Design review of a minibinder against 5-formyltetrahydrofolate cyclo-ligase

The target was 5-formyltetrahydrofolate cyclo-ligase from Anaerovibrio.

Target sequence: MEICDKKLLRREGMARRRGLTAGQRQEKSAAIAERLIHAELFRQAESVFCYISMENEVHTEAVLEAALAAGKAVSIPYVLDKAKGLMCAAQLQDMADLVAGEYNIPTLPPEKVVPVEPAAIDLVIVPGSAFDRAGHRIGMGGGYYDRFLGQAARAVRAAVAYECQLFDNIAADEHDQPMDYIFTEKTVYEI

Starting binder: GLSEEEKEVLESLGKALSEAESDEEKEEIFKEYMKKYPGFSKEALSDMIEIFVELKDDVKLFPR

All structures and outcomes below were predicted computationally, and none was checked by experiment.

Step 1. Phe30Trp, in the binder's second helix, was paired with Leu61Phe, in its C-terminal loop. Both original residues lay against target Tyr103. Under these substitutions, predicted affinity went down, and the starting design remained the incumbent. Both larger side chains still met Tyr103, but binder Lys31 lost touch with it and binder Lys60 changed its contacts, suggesting that the added bulk disturbed its surroundings.

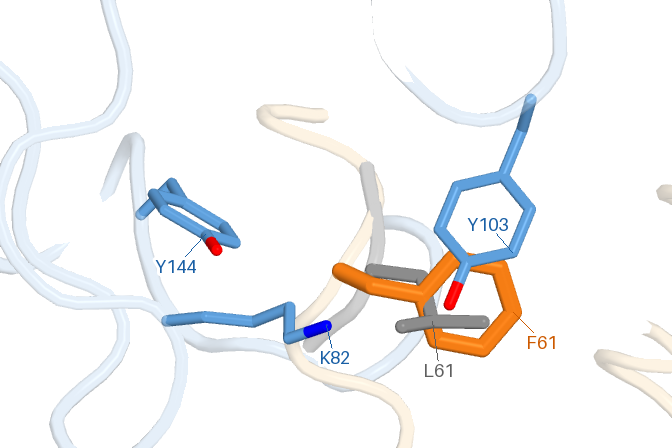
Leu61Phe, with the old side chain in gray, the new one in orange, and target Lys82, Tyr103 and Tyr144 in blue. Dashes in these pictures mark polar contacts in a single prediction; the description keeps to bonds found in a majority of the models.

Step 2. Met34Phe changed another neighbor of target Tyr103, while Glu50Asp shortened a third-helix residue that contacted target Met14 and Asn56 and formed salt bridges with Arg17 and Arg18. Relative to the incumbent, the pair made the modelled interaction stronger, and both were kept. Phe34 stayed on Tyr103, Asp50 gave up only the Arg18 bridge, and binder Val59 gained a backbone hydrogen bond to target Met140. Aromatic packing or a closer-seated helix could explain the gain, but neither substitution was tested alone.

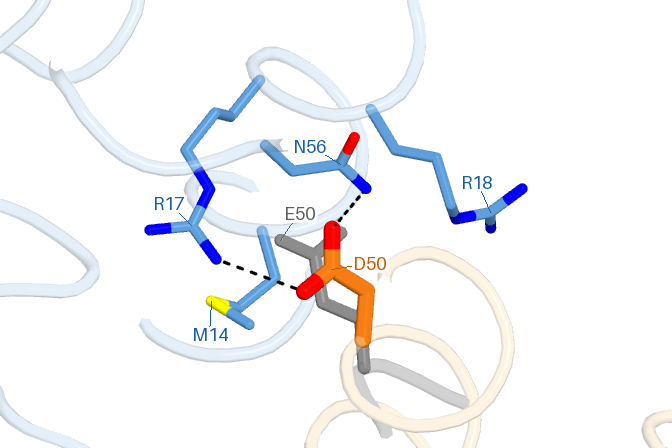
Glu50Asp with target Met14, Arg17, Arg18 and Asn56.

Step 3. Lys60Tyr and Pro63Ile altered the terminal loop. Lys60 had contacted target Lys82, Ala83, Gly142 and Tyr144, and Pro63 had rested against target Pro77, Val79 and Tyr144. With both present, the binder's predicted hold loosened greatly, and the pair was dropped. Tyr60 and Ile63 only grazed the target, so the loop probably could not seat these differently shaped side chains.

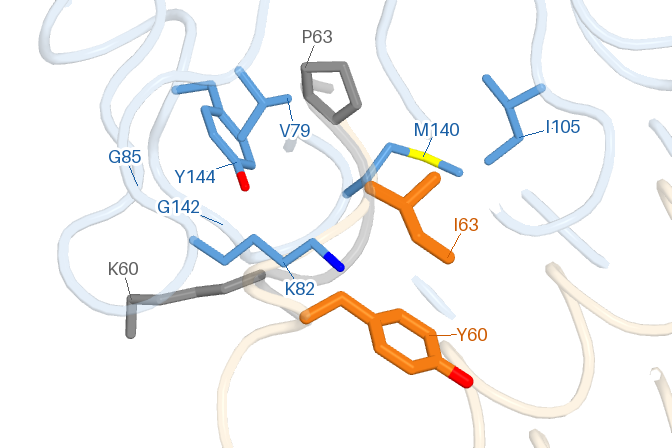
Lys60Tyr and Pro63Ile with target residues including Val79, Lys82, Gly142 and Tyr144.

Step 4. Asp58Leu replaced a loop residue that brushed target Arg10, Met140 and Gly141. Computed affinity fell, and the incumbent stood. Leu58 settled against Gly141, but binder Asp57 lost its salt bridge to target Lys7. A carboxylate plausibly suited this positively charged region better than a hydrocarbon, even without close contact.

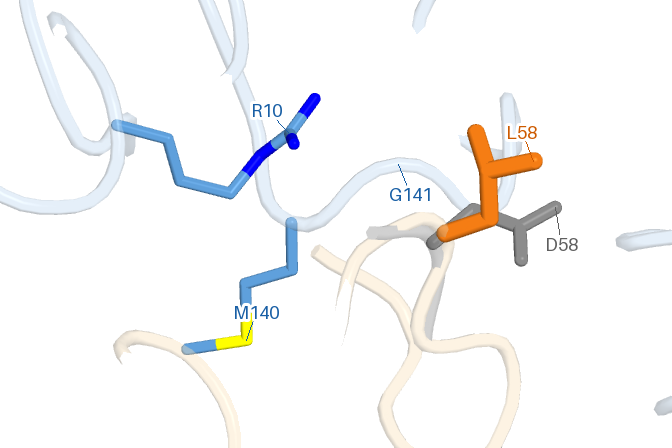
Asp58Leu beside target Arg10, Met140 and Gly141.

Step 5. Pro63Asp put a charge where proline had met target Pro77, Val79 and Tyr144. Compared with the incumbent, the predicted interaction was much weaker, so proline stayed. Asp63 reached the same residues, but binder Val53, Glu54 and Asp57 lost contacts. Likely costs were stripping water from a carboxylate on a largely nonpolar patch and removing proline's restraint on the backbone.

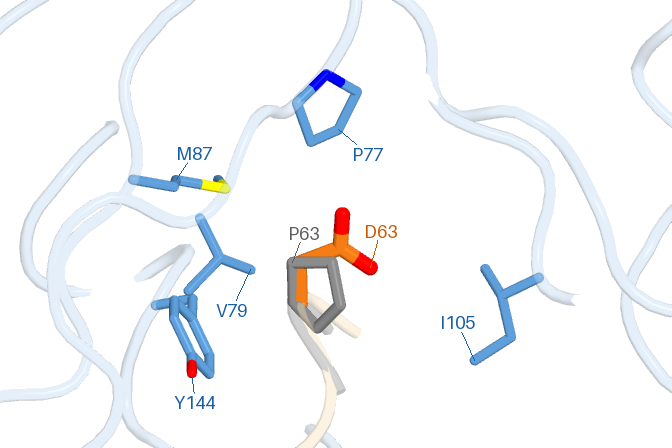
Pro63Asp with target Pro77, Val79, Met87, Ile105 and Tyr144.

Step 6. Pro63Phe offered an aromatic ring to the same target patch of Pro77, Val79 and Tyr144. With it in place, the modelled hold loosened sharply, and it was rejected. Phe63 left the patch for target Ile105. Together with the aspartate and isoleucine variants, this suggested that proline's compact, rigid shape mattered more than hydrophobicity alone.

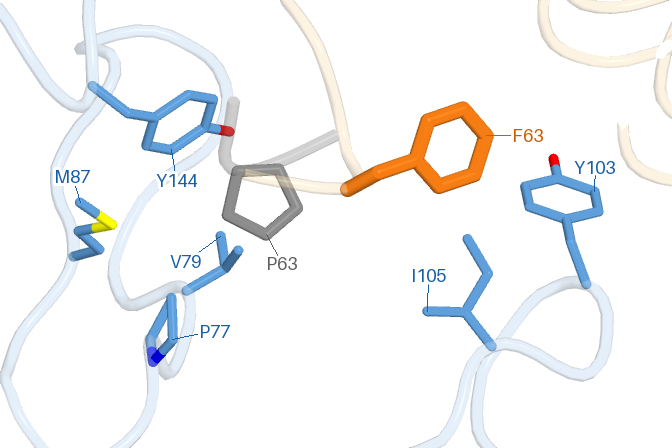
Pro63Phe with target residues including Pro77, Val79, Ile105 and Tyr144.

Step 7. Lys60Pro replaced the residue that lay along target Lys82, Ala83 and Gly142 and hydrogen-bonded through its backbone to Tyr144. Under this substitution, predicted affinity dropped steeply, and lysine was retained. Pro60 kept the Gly142 and Tyr144 contacts but not the others, and binder Val59 lost its backbone hydrogen bonds to target Met140 and Gly142. Proline here probably bent the chain out of that pairing.

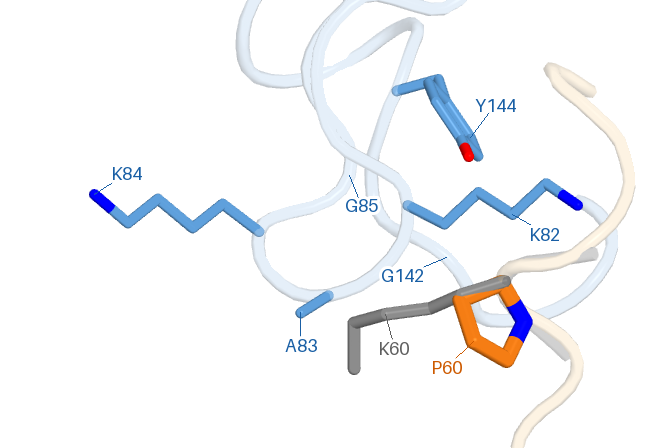
Lys60Pro with target Lys82, Ala83, Lys84, Gly85, Gly142 and Tyr144.

Step 8. Val53Glu changed a third-helix residue nestled among target Arg10, Met14 and Met140. Relative to the incumbent, it made the computed interaction far weaker and was discarded. Of those partners, Glu53 retained only Met140, and it formed no salt bridge with Arg10. The methionines apparently made this a nonpolar site despite the nearby positive charge.

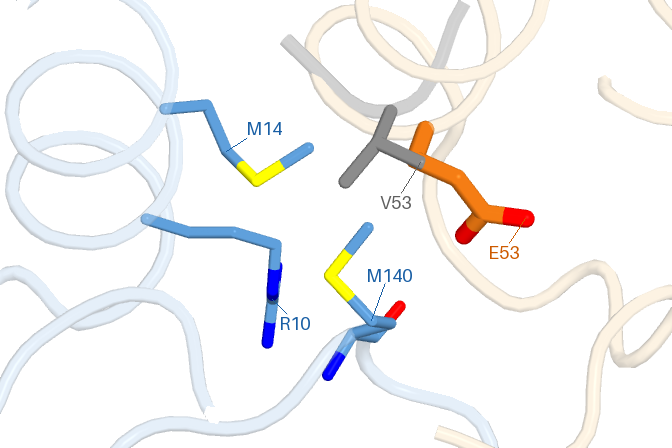
Val53Glu among target Arg10, Met14 and Met140.

Step 9. Val53Asp placed a shorter acid where valine had touched target Arg10, Met14 and Met140. With aspartate present, the expected hold slackened greatly, and valine stayed. Asp53 made only glancing contact with Met140, and binder Ile49 shifted from target Met54 to Ile105. Both acids probably suffered from putting charge in place of nonpolar packing, and aspartate is also a poor helix former.

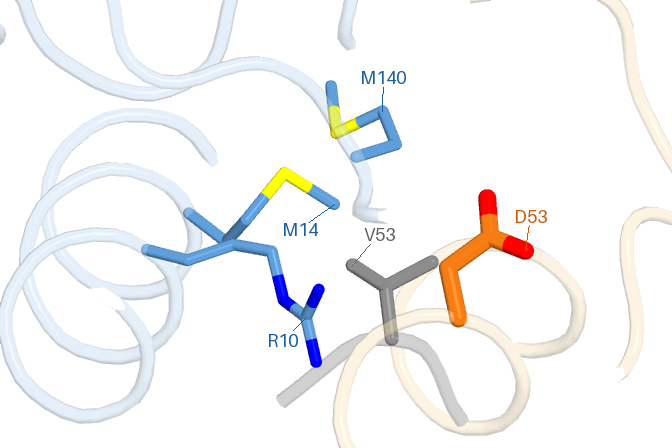
Val53Asp among target Arg10, Met14 and Met140.

Step 10. Phe30Tyr added a hydroxyl beside target Tyr103, and Asp50Leu removed the acid that touched target Met14, paired with Arg17 and hydrogen-bonded to Asn56. Under the pair, predicted affinity went far down, and neither was kept. The binder could not be placed reliably, so no new contacts could be read. Losing the polar network at position 50 was a plausible cause, though a contribution from Tyr30 could not be excluded.

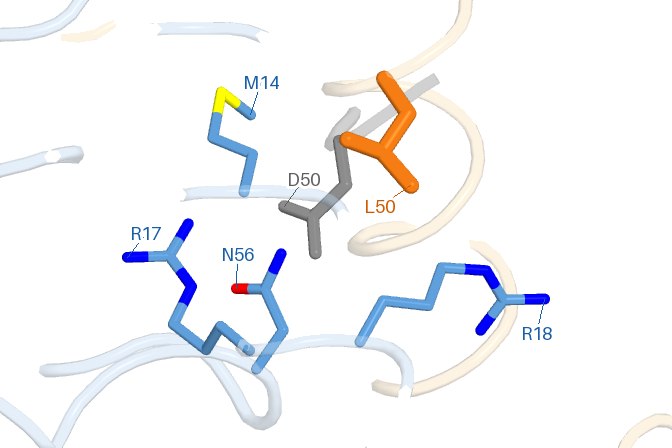
Asp50Leu with target Met14, Arg17, Arg18 and Asn56.

Step 11. Phe34Asn removed a ring from beside target Tyr103, and Ser46Ala trimmed a third-helix residue that touched target Glu55 and hydrogen-bonded to the backbone of target Asn56. Against the incumbent, the modelled interaction was much weaker, and both were rejected. Asn34 still met Tyr103 and Ala46 bonded to Asn56 through its own backbone, but binder Asp47 lost its hydrogen bond to Asn56. Either the missing ring or the missing hydroxyl could have been responsible.

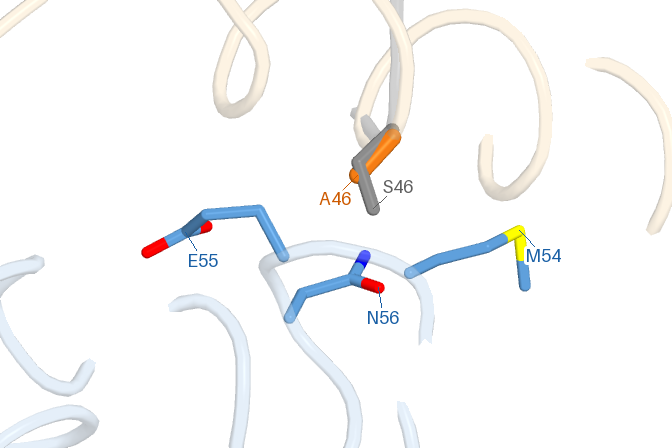
Ser46Ala beside target Met54, Glu55 and Asn56.

Step 12. Phe30Ile exchanged a ring resting on target Tyr103 for a branched aliphatic side chain. With isoleucine present, the predicted hold loosened, and phenylalanine remained. Ile30 found no lasting target contact, and binder Val59 lost its backbone bond to target Met140. Isoleucine was probably too short to reach the tyrosine.

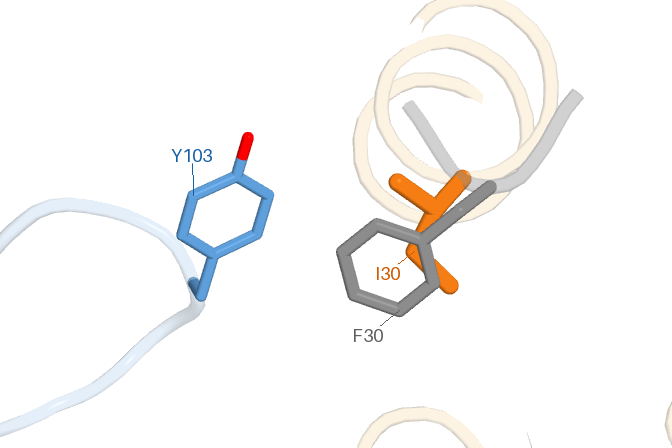
Phe30Ile with target Tyr103.

Step 13. Lys42His and Lys56Tyr changed the third helix, where binder Lys42 skimmed target Glu55 and binder Lys56 had no consistent partner. Under these substitutions, computed affinity declined, and the incumbent stood. Neither new residue gained a contact, while the backbone bond between binder Val59 and target Met140 disappeared. The contacts at the substituted positions did not explain the result.

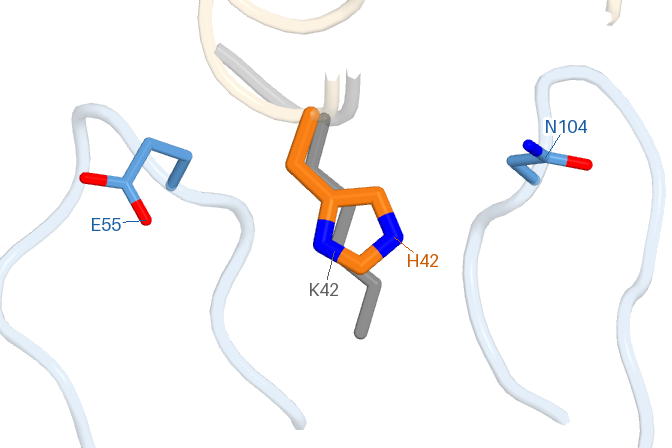
Lys42His with target Glu55 and Asn104.

Step 14. Asp57Gly removed the side chain at the start of the terminal loop, where aspartate formed a salt bridge with target Lys7 and a backbone hydrogen bond to target Arg10. Relative to the incumbent, it made the predicted interaction stronger and was carried forward. Gly57 kept the Arg10 bond, binder Asp58 gained a salt bridge to Arg10, and binder Arg64 reached target Met54. Glycine's backbone freedom may have let the loop settle better, outweighing the lost bridge.

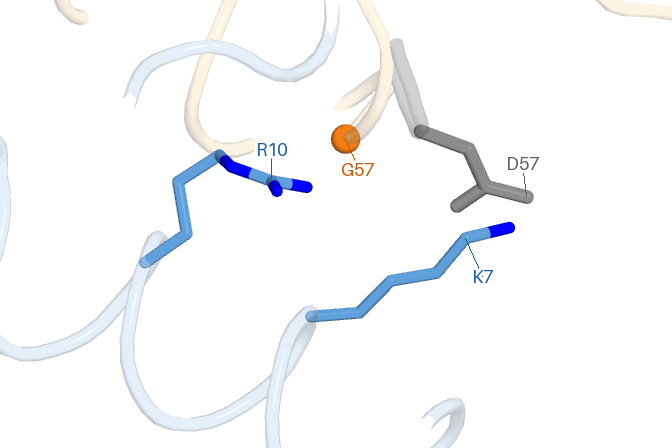
Asp57Gly with target Lys7 and Arg10.

Step 15. Leu45Gln put an amide on the third helix where leucine had leaned on target Asn104. With it present, the modelled hold stayed about the same, and leucine was retained. Gln45 kept the contact and added a hydrogen bond to Asn104, which may merely have replaced bonds that both amides could make with water.

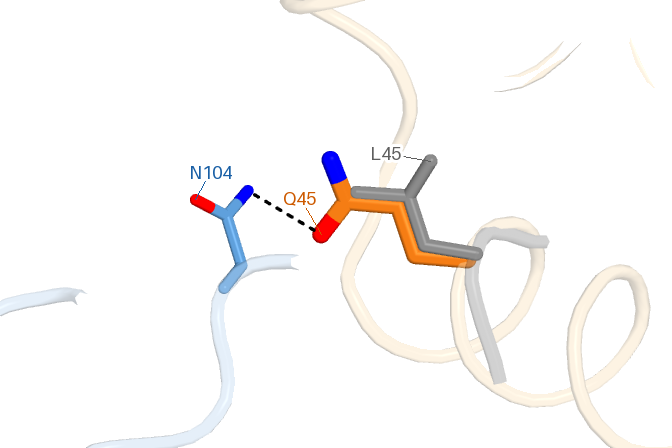
Leu45Gln beside target Asn104.

Step 16. Leu55Glu changed a third-helix residue in marginal contact with target Arg11, and Val59Ser changed the loop residue whose backbone paired with target Met140 and Gly142. Under the pair, predicted affinity went up, and this design became the incumbent. Binder Glu55 formed a salt bridge with Arg11 and Ser59 preserved the backbone pairing, although binder Asp58 lost its bridge to target Arg10. The new charge pair was a plausible reason, but serine's share was not isolated.

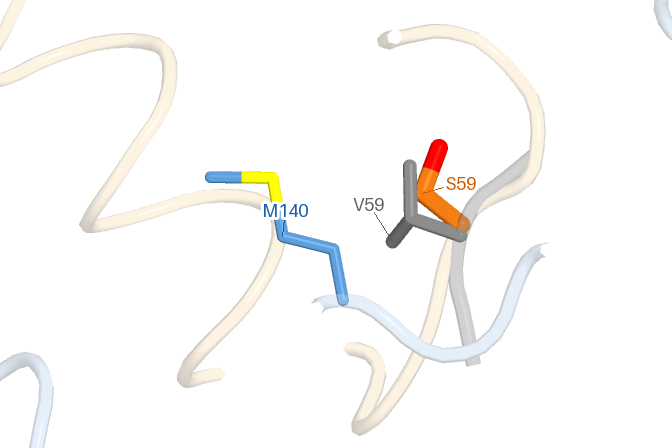
Val59Ser beside target Met140.

Step 17. Asp50Glu restored the longer acid beside target Met14, Arg17 and Asn56, and Arg64Asp reversed the side-chain charge of the binder's last residue. Arg64 had formed a salt bridge with target Glu57, hydrogen-bonded to the backbones of Ile52 and Met140, and touched Tyr51, Met54 and Pro127. Compared with the incumbent, the computed interaction was far weaker, and both were dropped. Glu50 regained its bridge to target Arg18, whereas Asp64 lost most of arginine's contacts and sat near the like-charged Glu57. That pointed toward position 64, without proving it.

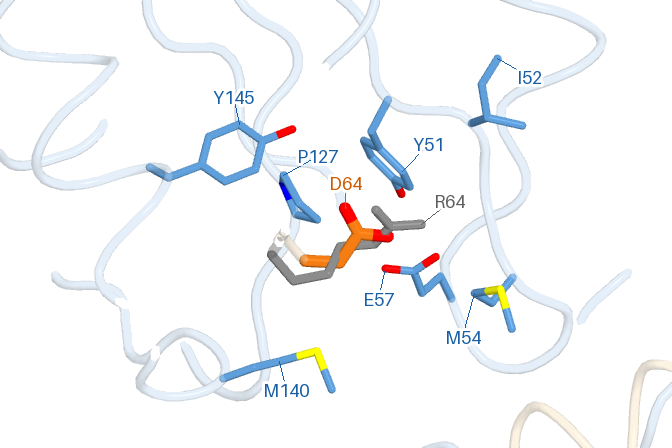
Arg64Asp with target residues including Tyr51, Ile52, Glu57, Pro127 and Met140.

Step 18. Phe34Arg replaced the ring lying against target Tyr103 and Asn104. With arginine present, the predicted hold loosened, and phenylalanine stayed. Arg34 still touched Tyr103 and hydrogen-bonded to its backbone, but no longer met Asn104. The new bond apparently did not repay the loss of aromatic packing.

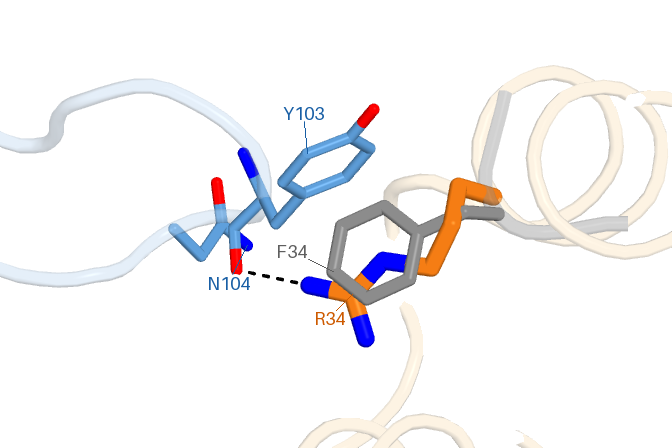
Phe34Arg with target Tyr103 and Asn104.

The best design overall came from step 16 and carried Met34Phe, Glu50Asp, Leu55Glu, Asp57Gly and Val59Ser. It was predicted to bind far better than the starting design, and its interface was modelled with confidence.

Final binder: GLSEEEKEVLESLGKALSEAESDEEKEEIFKEYFKKYPGFSKEALSDMIDIFVEEKGDSKLFPR

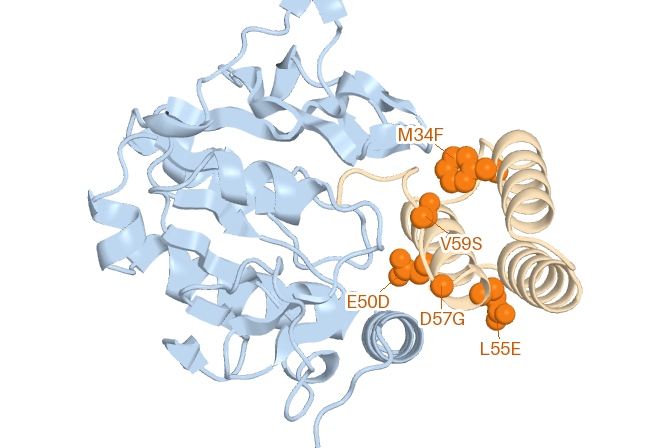
The whole final complex, with the target in pale blue, the binder in pale orange and side chains that differ from the start as orange spheres.

On the binder's helices, the predictions favored phenylalanines at positions 30 and 34 against target Tyr103, and a compact nonpolar residue, valine, at 53 against target Met14 and Met140. Around that valine they favored acids facing the target's arginines: binder Glu43 with Arg25, Asp50 with Arg17, Glu54 with Arg18 and Glu55 with Arg11. Binder Ser46, Asp47 and Asp50 supplied hydrogen bonds to target Asn56, although positions 46, 50 and 55 were varied only alongside other substitutions, and 43, 47 and 54 not at all.

In the terminal loop, the predictions favored flexible glycine at 57, an acid at 58, and a backbone at 59 able to pair with target Met140 and Gly142. They also favored lysine at 60, proline at 63 against target Val79 and Tyr144, and arginine at 64 reaching target Glu57. They weighed most heavily against acids at 53, proline at 60 and every replacement tried for Pro63, and against the paired substitutions that removed the Ser46 hydroxyl, the acid at 50 or the positive charge at 64.